Engineer: The target is a Campylobacterota beta-lactamase, possibly a single domain of it: MKKLNYLFIILSSASLLLYGGEMTQRSFEATLKKCEAEDNGAACAKLYYYFISSKRAYLADLQLDKQKALYYAKKACVLNDRDGCVTAGMTLYYGDQHAGIARDKESGRGLLKKACELGQDDVCTFFLNPNF

The starting binder is a nanobody: QVQLQESGGGLVQPGGSLRLSCAASGRTKGPGAMGWFRQAPGKGREFVASIGAFASFADYTDSVKGRFTISRDNAKNTMYLQMNNLKPEDTATYYCARGKSWLLAWSESDYDHWGQGTQVTVSS

This is the structural model for those sequences.
């Protein structure tokens, strides 16, 4: 009885932490390993999110770090991840003076063009916007 | 300026589903993120979901993960919130909002245009 109840509680808690907890310490470490050790572009793109999310404070005292966010987005784009190309491209296109990221429209447009070529159709139509 | 109009709210039983729409009209200055917030009676307005200017990233408050899906159709200038397995605690006025920038945003202060709200009531 006690063993079964303990196992049920642990399995339920572990399942929620392993499966449903996108912003847990375990999910951050797994994503980091996939990006840095396995060259997984989607994982690198997801790391951008970890460094800009308001929930990052729950993760090993992870601070807001837009420079690291940009670094991982660019790495994801090098690995042909559409989301990485979008986020790095947008970040460079507009810049972020507070974060010390100089505006670089040419580089930003280049990464956005790559996102379009990788199949991000709404980015393709963005270049046709007369305000871009 | 951008004008936002929510629709799709209503009365539904627990376990039911609703799909909210947020139609955007008016002049835009470039791609902007979009979000859903909700306000229950006697409570402050809280973050529900956000989607980036290009539908590459989305995030949700923990209580709706796995049940709610945010999406957008840029050709129709419309954002959606599919709400499944609704619970009484989901009862609120739901507001769509357009962000100040293209980036995902979780705080009201990151949004500068708001709809009028649509009521969602989950009651047996």
């Amino acid at each position: 009885m006690k063993k079964l109840n303990y196992l049920f509680i642990i399995l339920s808690s572990a399942s929620l932490l392993l499966y449903g907890g996108e912003m847990t310490q375990r999910s951050f470490e797994a994503t980091l390993k996939k990006c840095e050790a396995e060259d997984n572009g989607a994982a690198c793109a997801k790391l951008y999110y970890y460094f800009i999310s308001s929930k990052r404070a729950y993760l090993a005292d992870l601070q807001l770090d837009k420079q690291k966010a940009l670094y991982y987005a660019k790495k994801a784009c090098v690995l042909n991840d559409r989301d990485g190309c979008v986020t790095a491209g947008m970040t460079l296109y507009y810049g972020d003076q507070h974060a010390g990221i100089a505006r670089d429209k040419e580089s930003g447009r280049g990464l956005l063009k790559k996102a379009c070529e990788l199949g991000q159709d709404d980015v393709c139509t963005f270049f046709l916007n007369p305000n871009f | 300026q951008v004008q936002l109009q929510e629709s799709g709210g209503g009365l539904v039983q627990p376990g039911g589903s609703l799909r909210l729409s947020c139609a955007a009209s008016g002049r835009t200055k470039g791609p902007g993120a979009m979000g859903w917030f909700r306000q229950a009676p006697g409570k402050g307005r809280e973050f529900v979901a956000s989607i980036g200017a290009f539908a590459s990233f989305a995030d949700y408050t923990d209580s709706v993960k796995g049940r709610f899906t945010i999406s957008r159709d840029n050709a129709k200038n419309t954002m959606y919130l599919q709400m499944n397995n609704l619970k009484p605690e989901d009862t609120a006025t739901y507001y769509c909002a357009r962000g100040k920038s293209w980036l995902l945003a979780w705080s009201e202060s990151d949004y500068d245009h708001w709809g009028q709200g649509t009521q969602v009531t989950v009651s047996s």

How does it sit?

Analyst: Against a mostly helical surface. In CDR2, binder F54 covers target V86, M90, D122, V123 and F126, while S56 and D59 hydrogen-bond to target D83 and Y49. CDR1's P31 shares target M90 and F126. In CDR3, W102 rests on target T87, M90, T91 and Y94, and L103, L104 and W106 lie around target Y48, Y49 and I52.

Numbering runs sequentially along each chain, not by an antibody scheme. All structures and binding effects here are computed predictions, not measurements.

Engineer: The first trial changes the binder's T to L at position 28 and F to Y at 54. Does that impair binding?

Analyst: Yes, predicted binding falls sharply, with no reliable pose. T28 has no steady contact to lose. Tyrosine's hydroxyl may suit F54's largely nonpolar patch poorly, but neither mutation is isolated.

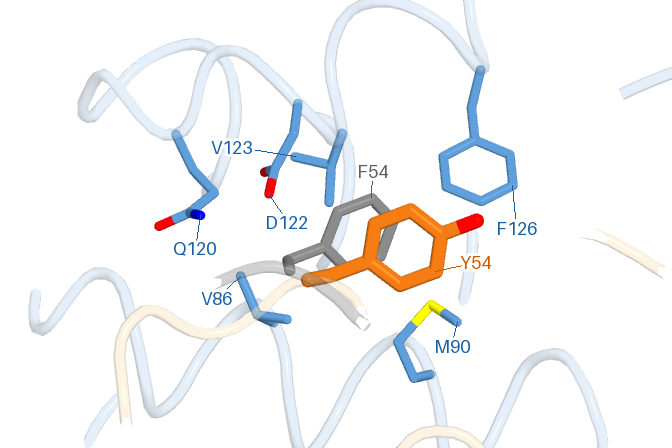
F to Y at 54 by target V86, M90 and F126, with old side chains gray, new ones orange and target residues blue. These views use one predicted model apiece and draw its polar contacts as dashes; the text counts only contacts that most of the models share.

Engineer: Does binding survive P to S at 31, D to K at 59 and W to I at 106?

Analyst: No, it is predicted to weaken greatly, and the placement becomes uncertain. Lysine reverses the charge of a partner of target Y49, while serine and isoleucine offer less packing surface.

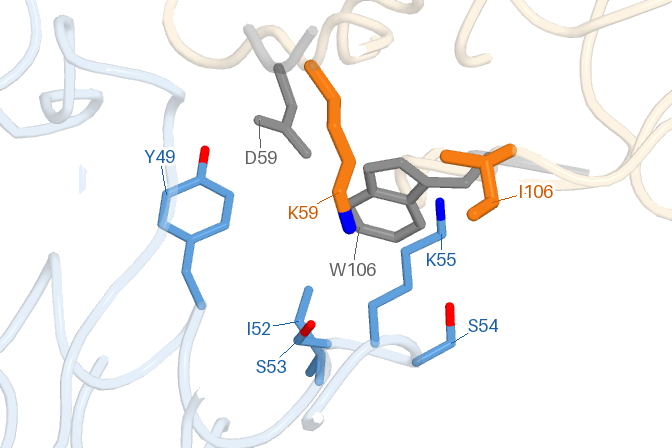
W to I at 106 and D to K at 59 near target Y49, I52 and K55.

Engineer: Could F to P at 54 and S to I at 56 give a tighter hold?

Analyst: No, the modelled hold stays similar. Proline keeps target V86, M90 and V123 and adds F127, losing D122 and F126. Isoleucine gives up the hydrogen bond to target D83 but packs on it and V86, perhaps compensating.

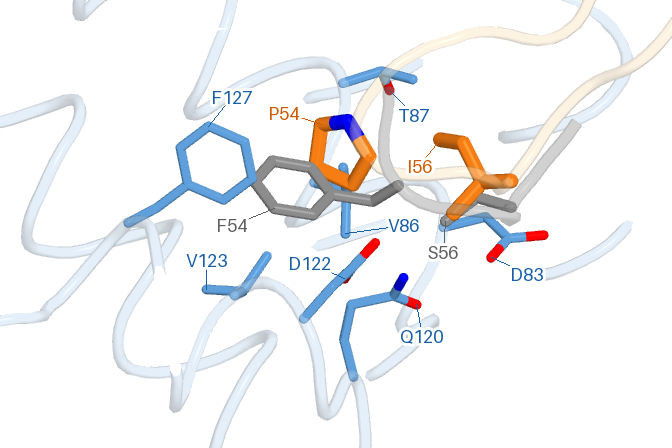
F to P at 54 and S to I at 56 by target D83, V86 and V123.

Engineer: Do P to I at 31 and W to T at 106 hurt?

Analyst: Yes, predicted binding drops, without a dependable pose. Losing proline's rigidity or tryptophan's broad contact with target Y49, I52 and S53 might contribute.

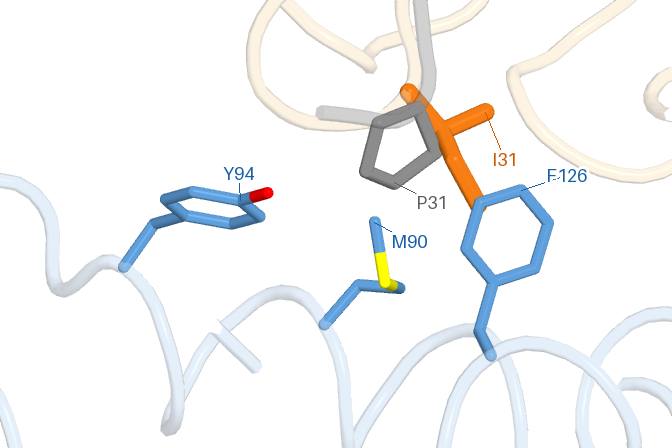
P to I at 31 near target M90, Y94 and F126.

Engineer: Does binding withstand F to L at 54 and S to L at 56?

Analyst: No, the prediction is far weaker and settles on no clear pose. Leucine cannot replace serine's hydrogen bond, but neither could the tolerated isoleucine, so side-chain shape may matter more.

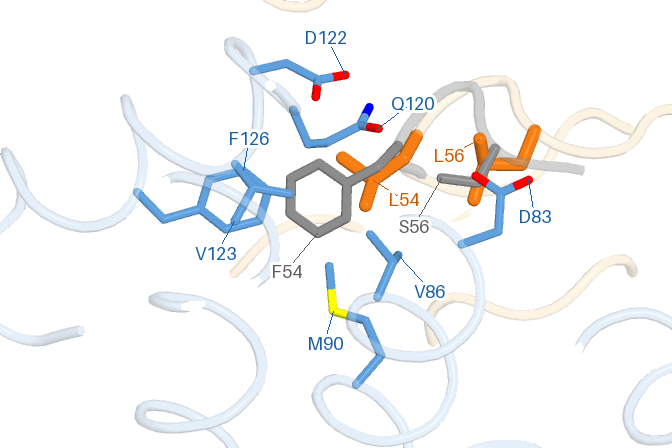
F to L at 54 and S to L at 56 by target D83, V86 and M90.

Engineer: Could P to M at 31 and L to I at 104 tighten the hold?

Analyst: No, it is predicted to stay similar. Methionine keeps target F126 and exchanges M90 for F132, while isoleucine still meets target Y49. Binder S56 loses its hydrogen bond and F54's backbone gains one to target Q120, plausibly an even trade.

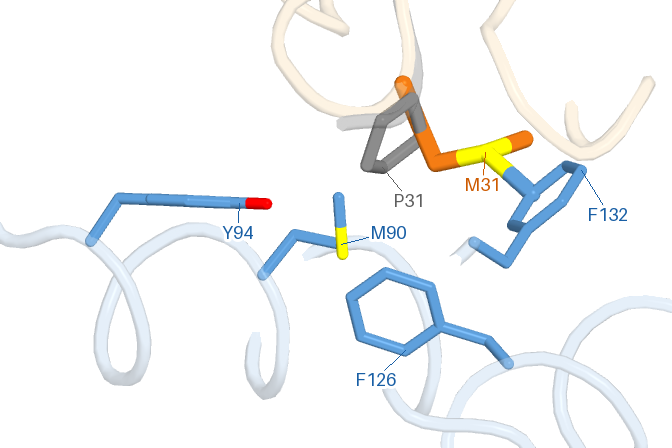
P to M at 31 near target M90, F126 and F132.

Engineer: Do F to V at 54, D to N at 59 and L to F at 103 impair binding?

Analyst: Yes, severely in the prediction, with no trustworthy pose. Valine shrinks a central side chain, asparagine removes a charge, and phenylalanine adds bulk beside target Y48 and I52. Any could contribute.

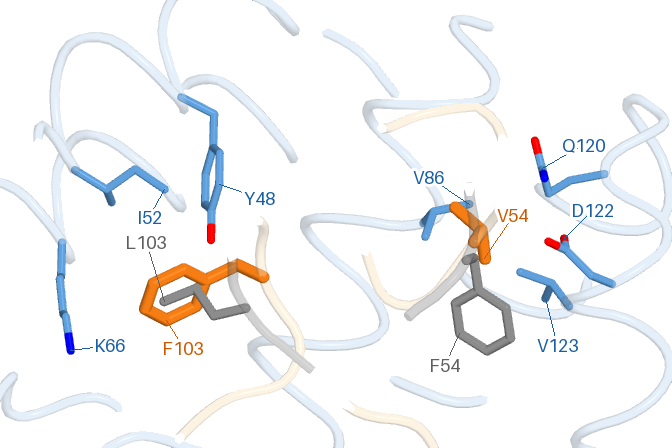
F to V at 54 and L to F at 103 by target V86, V123, Y48 and I52.

Engineer: Does binding survive P to L at 31, A to Y at 55 and W to T at 102?

Analyst: No, computed binding is much weaker and the pose unresolved. Threonine probably cannot cover W102's patch, and tyrosine may crowd the spot where A55's backbone bonds to target D122.

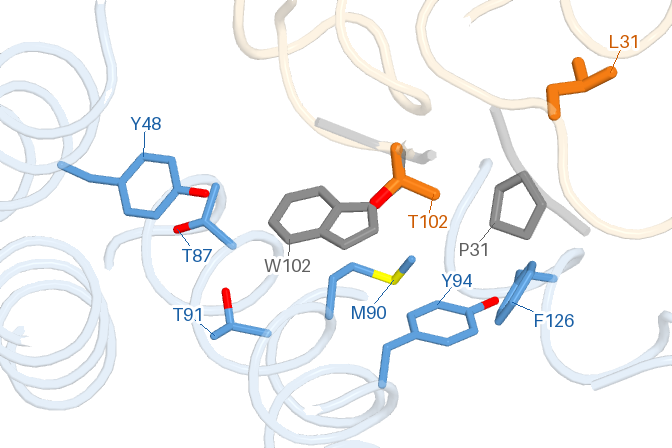
W to T at 102 and P to L at 31, laid onto the earlier pose, by target M90, Y94 and F126.

Engineer: Could F to I at 54, S to K at 56 and W to L at 106 strengthen the grip?

Analyst: No, the predicted grip is far looser, with no convincing placement. Lysine might seem a partner for target D83, but two aromatic rings disappear alongside it, so its effect is unknown.

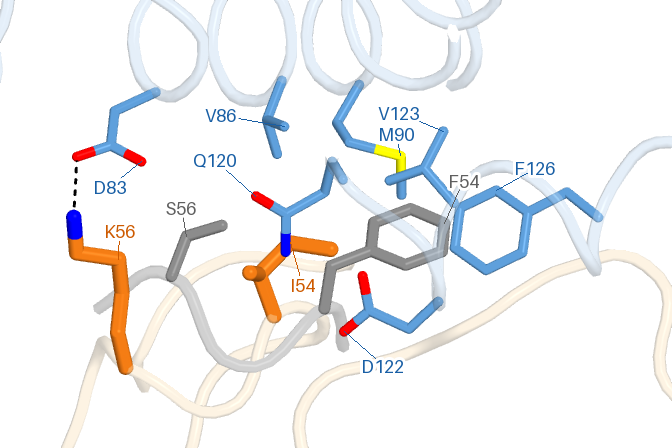
F to I at 54 and S to K at 56 by target D83, V86 and M90.

Engineer: Do F to L at 54, D to S at 59 and L to P at 103 harm binding?

Analyst: Yes, the predicted loss is large and the pose uncertain. Leucine offers less surface than F54, serine may fall short of target Y49, and proline could distort CDR3.

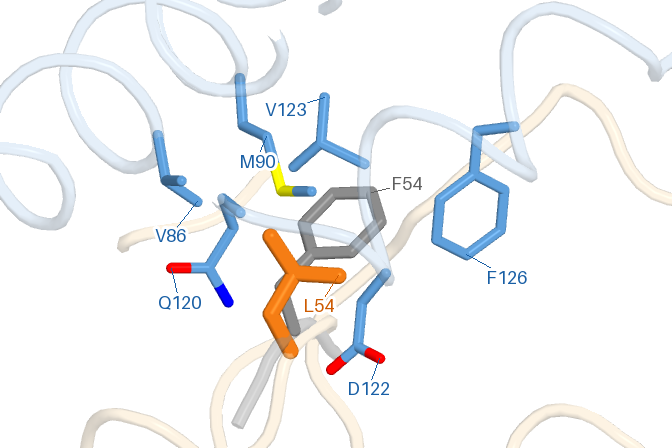
F to L at 54 by target V86, M90 and F126.

Engineer: Does binding stay intact with S to N at 56, L to E at 103 and W to L at 106?

Analyst: Yes, and it is predicted to improve. These mutations replace the start as the working design. Asparagine trades the hydrogen bond to target D83 for bonds to Y49 and T87, and binder F54 gains target Q120 and F127. That may outweigh E103 leaving its packing to sit near the like-charged target D96, and L106 having no steady contact.

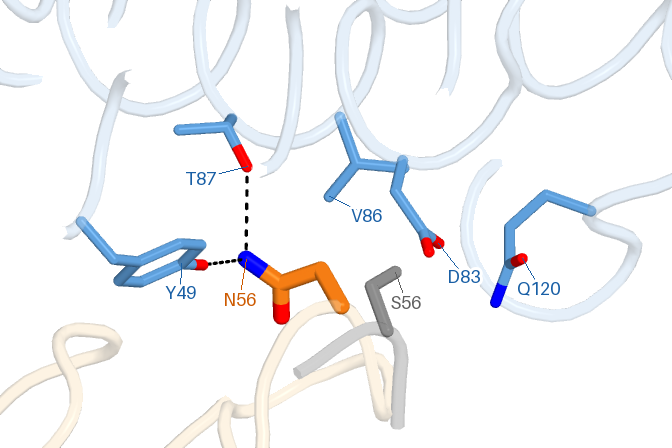
S to N at 56 among target Y49, D83, V86 and T87.

Engineer: From there, could F to L at 54 and F to D at 57 tighten the hold?

Analyst: No, the modelled hold is much looser, with no reliable pose. Beyond shrinking F54, this replaces a ring packed against target Y49 with a charge that is probably costly to bury.

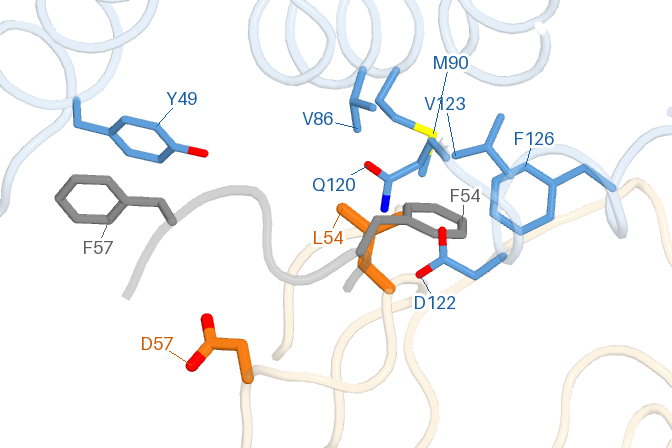
F to L at 54 and F to D at 57 by target V86, M90 and Y49.

Engineer: Do P to Y at 31 and F to L at 57 impair binding?

Analyst: Yes, predicted binding declines. Proline packs on target F127 in this design, whereas tyrosine only grazes D122 and T125. Leucine keeps target Y49 and adds Y48, so position 31 is the likelier cause.

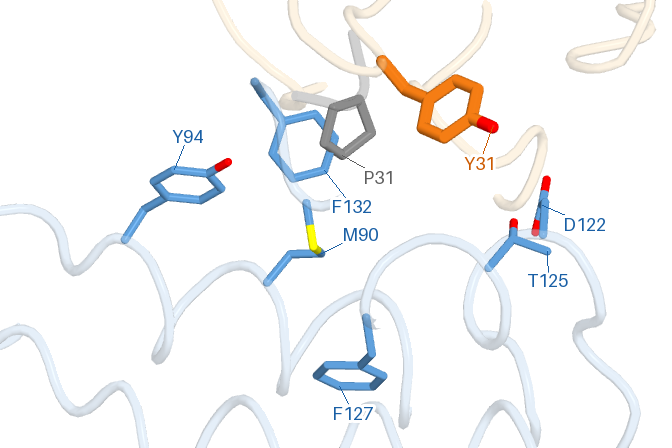
P to Y at 31 near target D122, T125 and F127.

Engineer: Does binding survive G to S at 99, A to S at 105 and S to R at 107?

Analyst: Yes, the prediction improves, and this becomes the working design. None of these CDR3 positions steadily touches the target, before or after. Binder E103 no longer sits near target D96, so a loop shift may relieve repulsion, but direct contacts do not explain the gain.

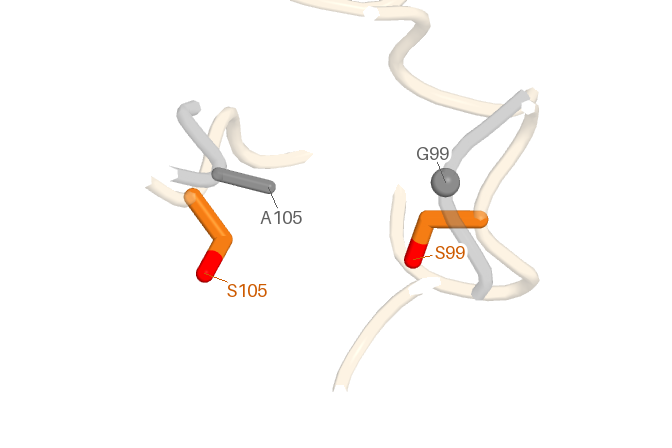
G to S at 99 and A to S at 105, with no target residue close enough to draw.

Engineer: Could A to P at 58, D to E at 59 and L to P at 104 give a firmer hold?

Analyst: No, a far looser one is predicted. Glutamate swaps a salt bridge with target R56 for one with K55 and bonds to Y49. However, position 58 loses its light touch on target Y49, and binder N56 loses target V86 and T87. The prolines may strain their loops.

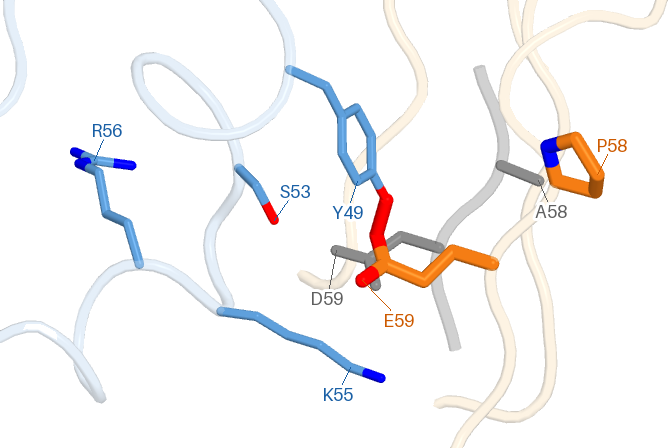
D to E at 59 and A to P at 58 near target Y49, K55 and R56.

Engineer: Do S to G at 99, E to D at 103 and S to G at 105 weaken binding?

Analyst: No, predicted binding is about unchanged, and the working design stays. Aspartate keeps the hydrogen bond that E103 now makes to target Y48. Positions 99 and 105 still lack steady contacts, and their serines appear dispensable.

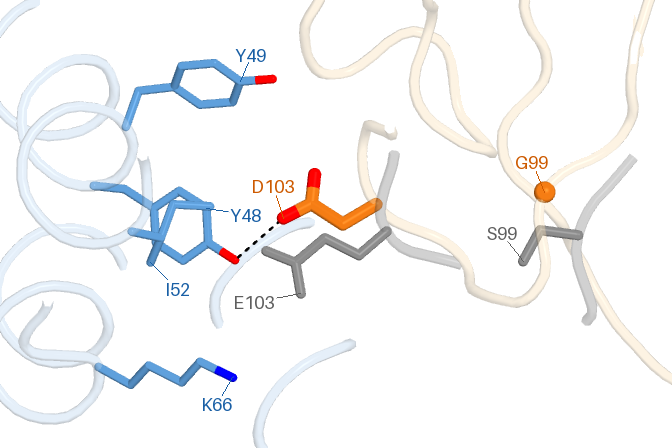
E to D at 103 and S to G at 99, with target Y48, Y49 and I52.

Engineer: Does binding withstand G to R at 30 and N to H at 56?

Analyst: Yes, it improves in the prediction, giving a new working design. Arginine packs on target Y94, where glycine had no steady contact. Histidine keeps target D83 and V86 and replaces the T87 hydrogen bond with packing. Binder D59 also gains a salt bridge to target K55. Either mutation could be responsible.

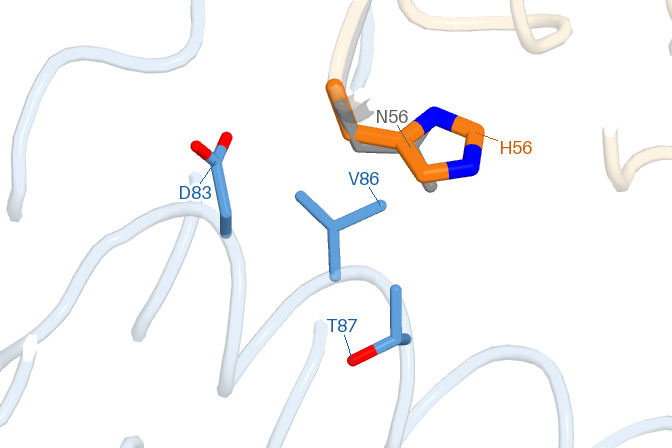
N to H at 56 against target D83, V86 and T87.

Engineer: Could F to Y at 54, D to E at 59 and R to K at 98 tighten the hold?

Analyst: No, the predicted hold loosens greatly. Tyrosine loses target F126. Glutamate loses target Y49 and the K55 salt bridge, merely brushing S53, while position 98 has no steady contact either way. Binder Y60 and E103 also lose contacts, and R30's gains apparently cannot compensate.

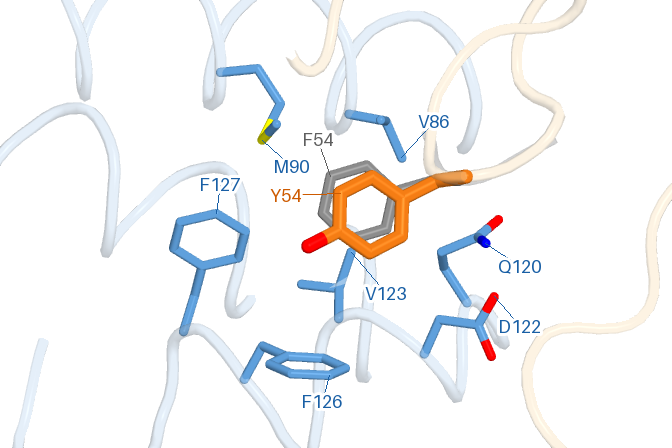
F to Y at 54 by target V86, M90 and F126.

Engineer: Which design comes out best?

Analyst: The one carrying R30, H56, S99, E103, S105, L106 and R107. It is predicted to bind far better than the start, with a confidently modelled interface: QVQLQESGGGLVQPGGSLRLSCAASGRTKRPGAMGWFRQAPGKGREFVASIGAFAHFADYTDSVKGRFTISRDNAKNTMYLQMNNLKPEDTATYYCARSKSWELSLRESDYDHWGQGTQVTVSS

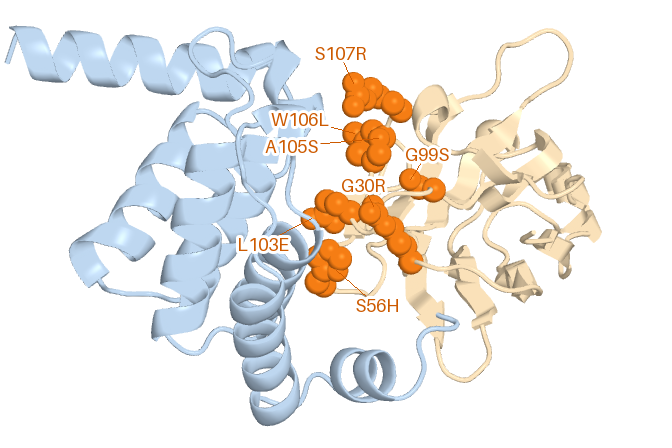
The whole final complex, with the target pale blue, the binder pale orange and side chains differing from the start as orange spheres.

Engineer: What does this target want from a binder?

Analyst: The predictions favor nonpolar cover around target M90, from binder F54, W102 and P31, with F57 against target Y48 and Y49. Polar partners surround this: D59 for target Y49 and K55, an acid at 103 for target Y48, and framework N74 for target D122. Asparagine or histidine suits position 56, and arginine at 30 reaches target Y94. Tryptophan at 106 is not required.

They disfavor replacing D59, putting a charge at 57, or adding prolines at 58, 103 or 104. At 54, only proline is tolerated as a substitute, while tyrosine, leucine, isoleucine and valine appear only in much weaker predicted binders. Every trial combines mutations, so these preferences remain inferences.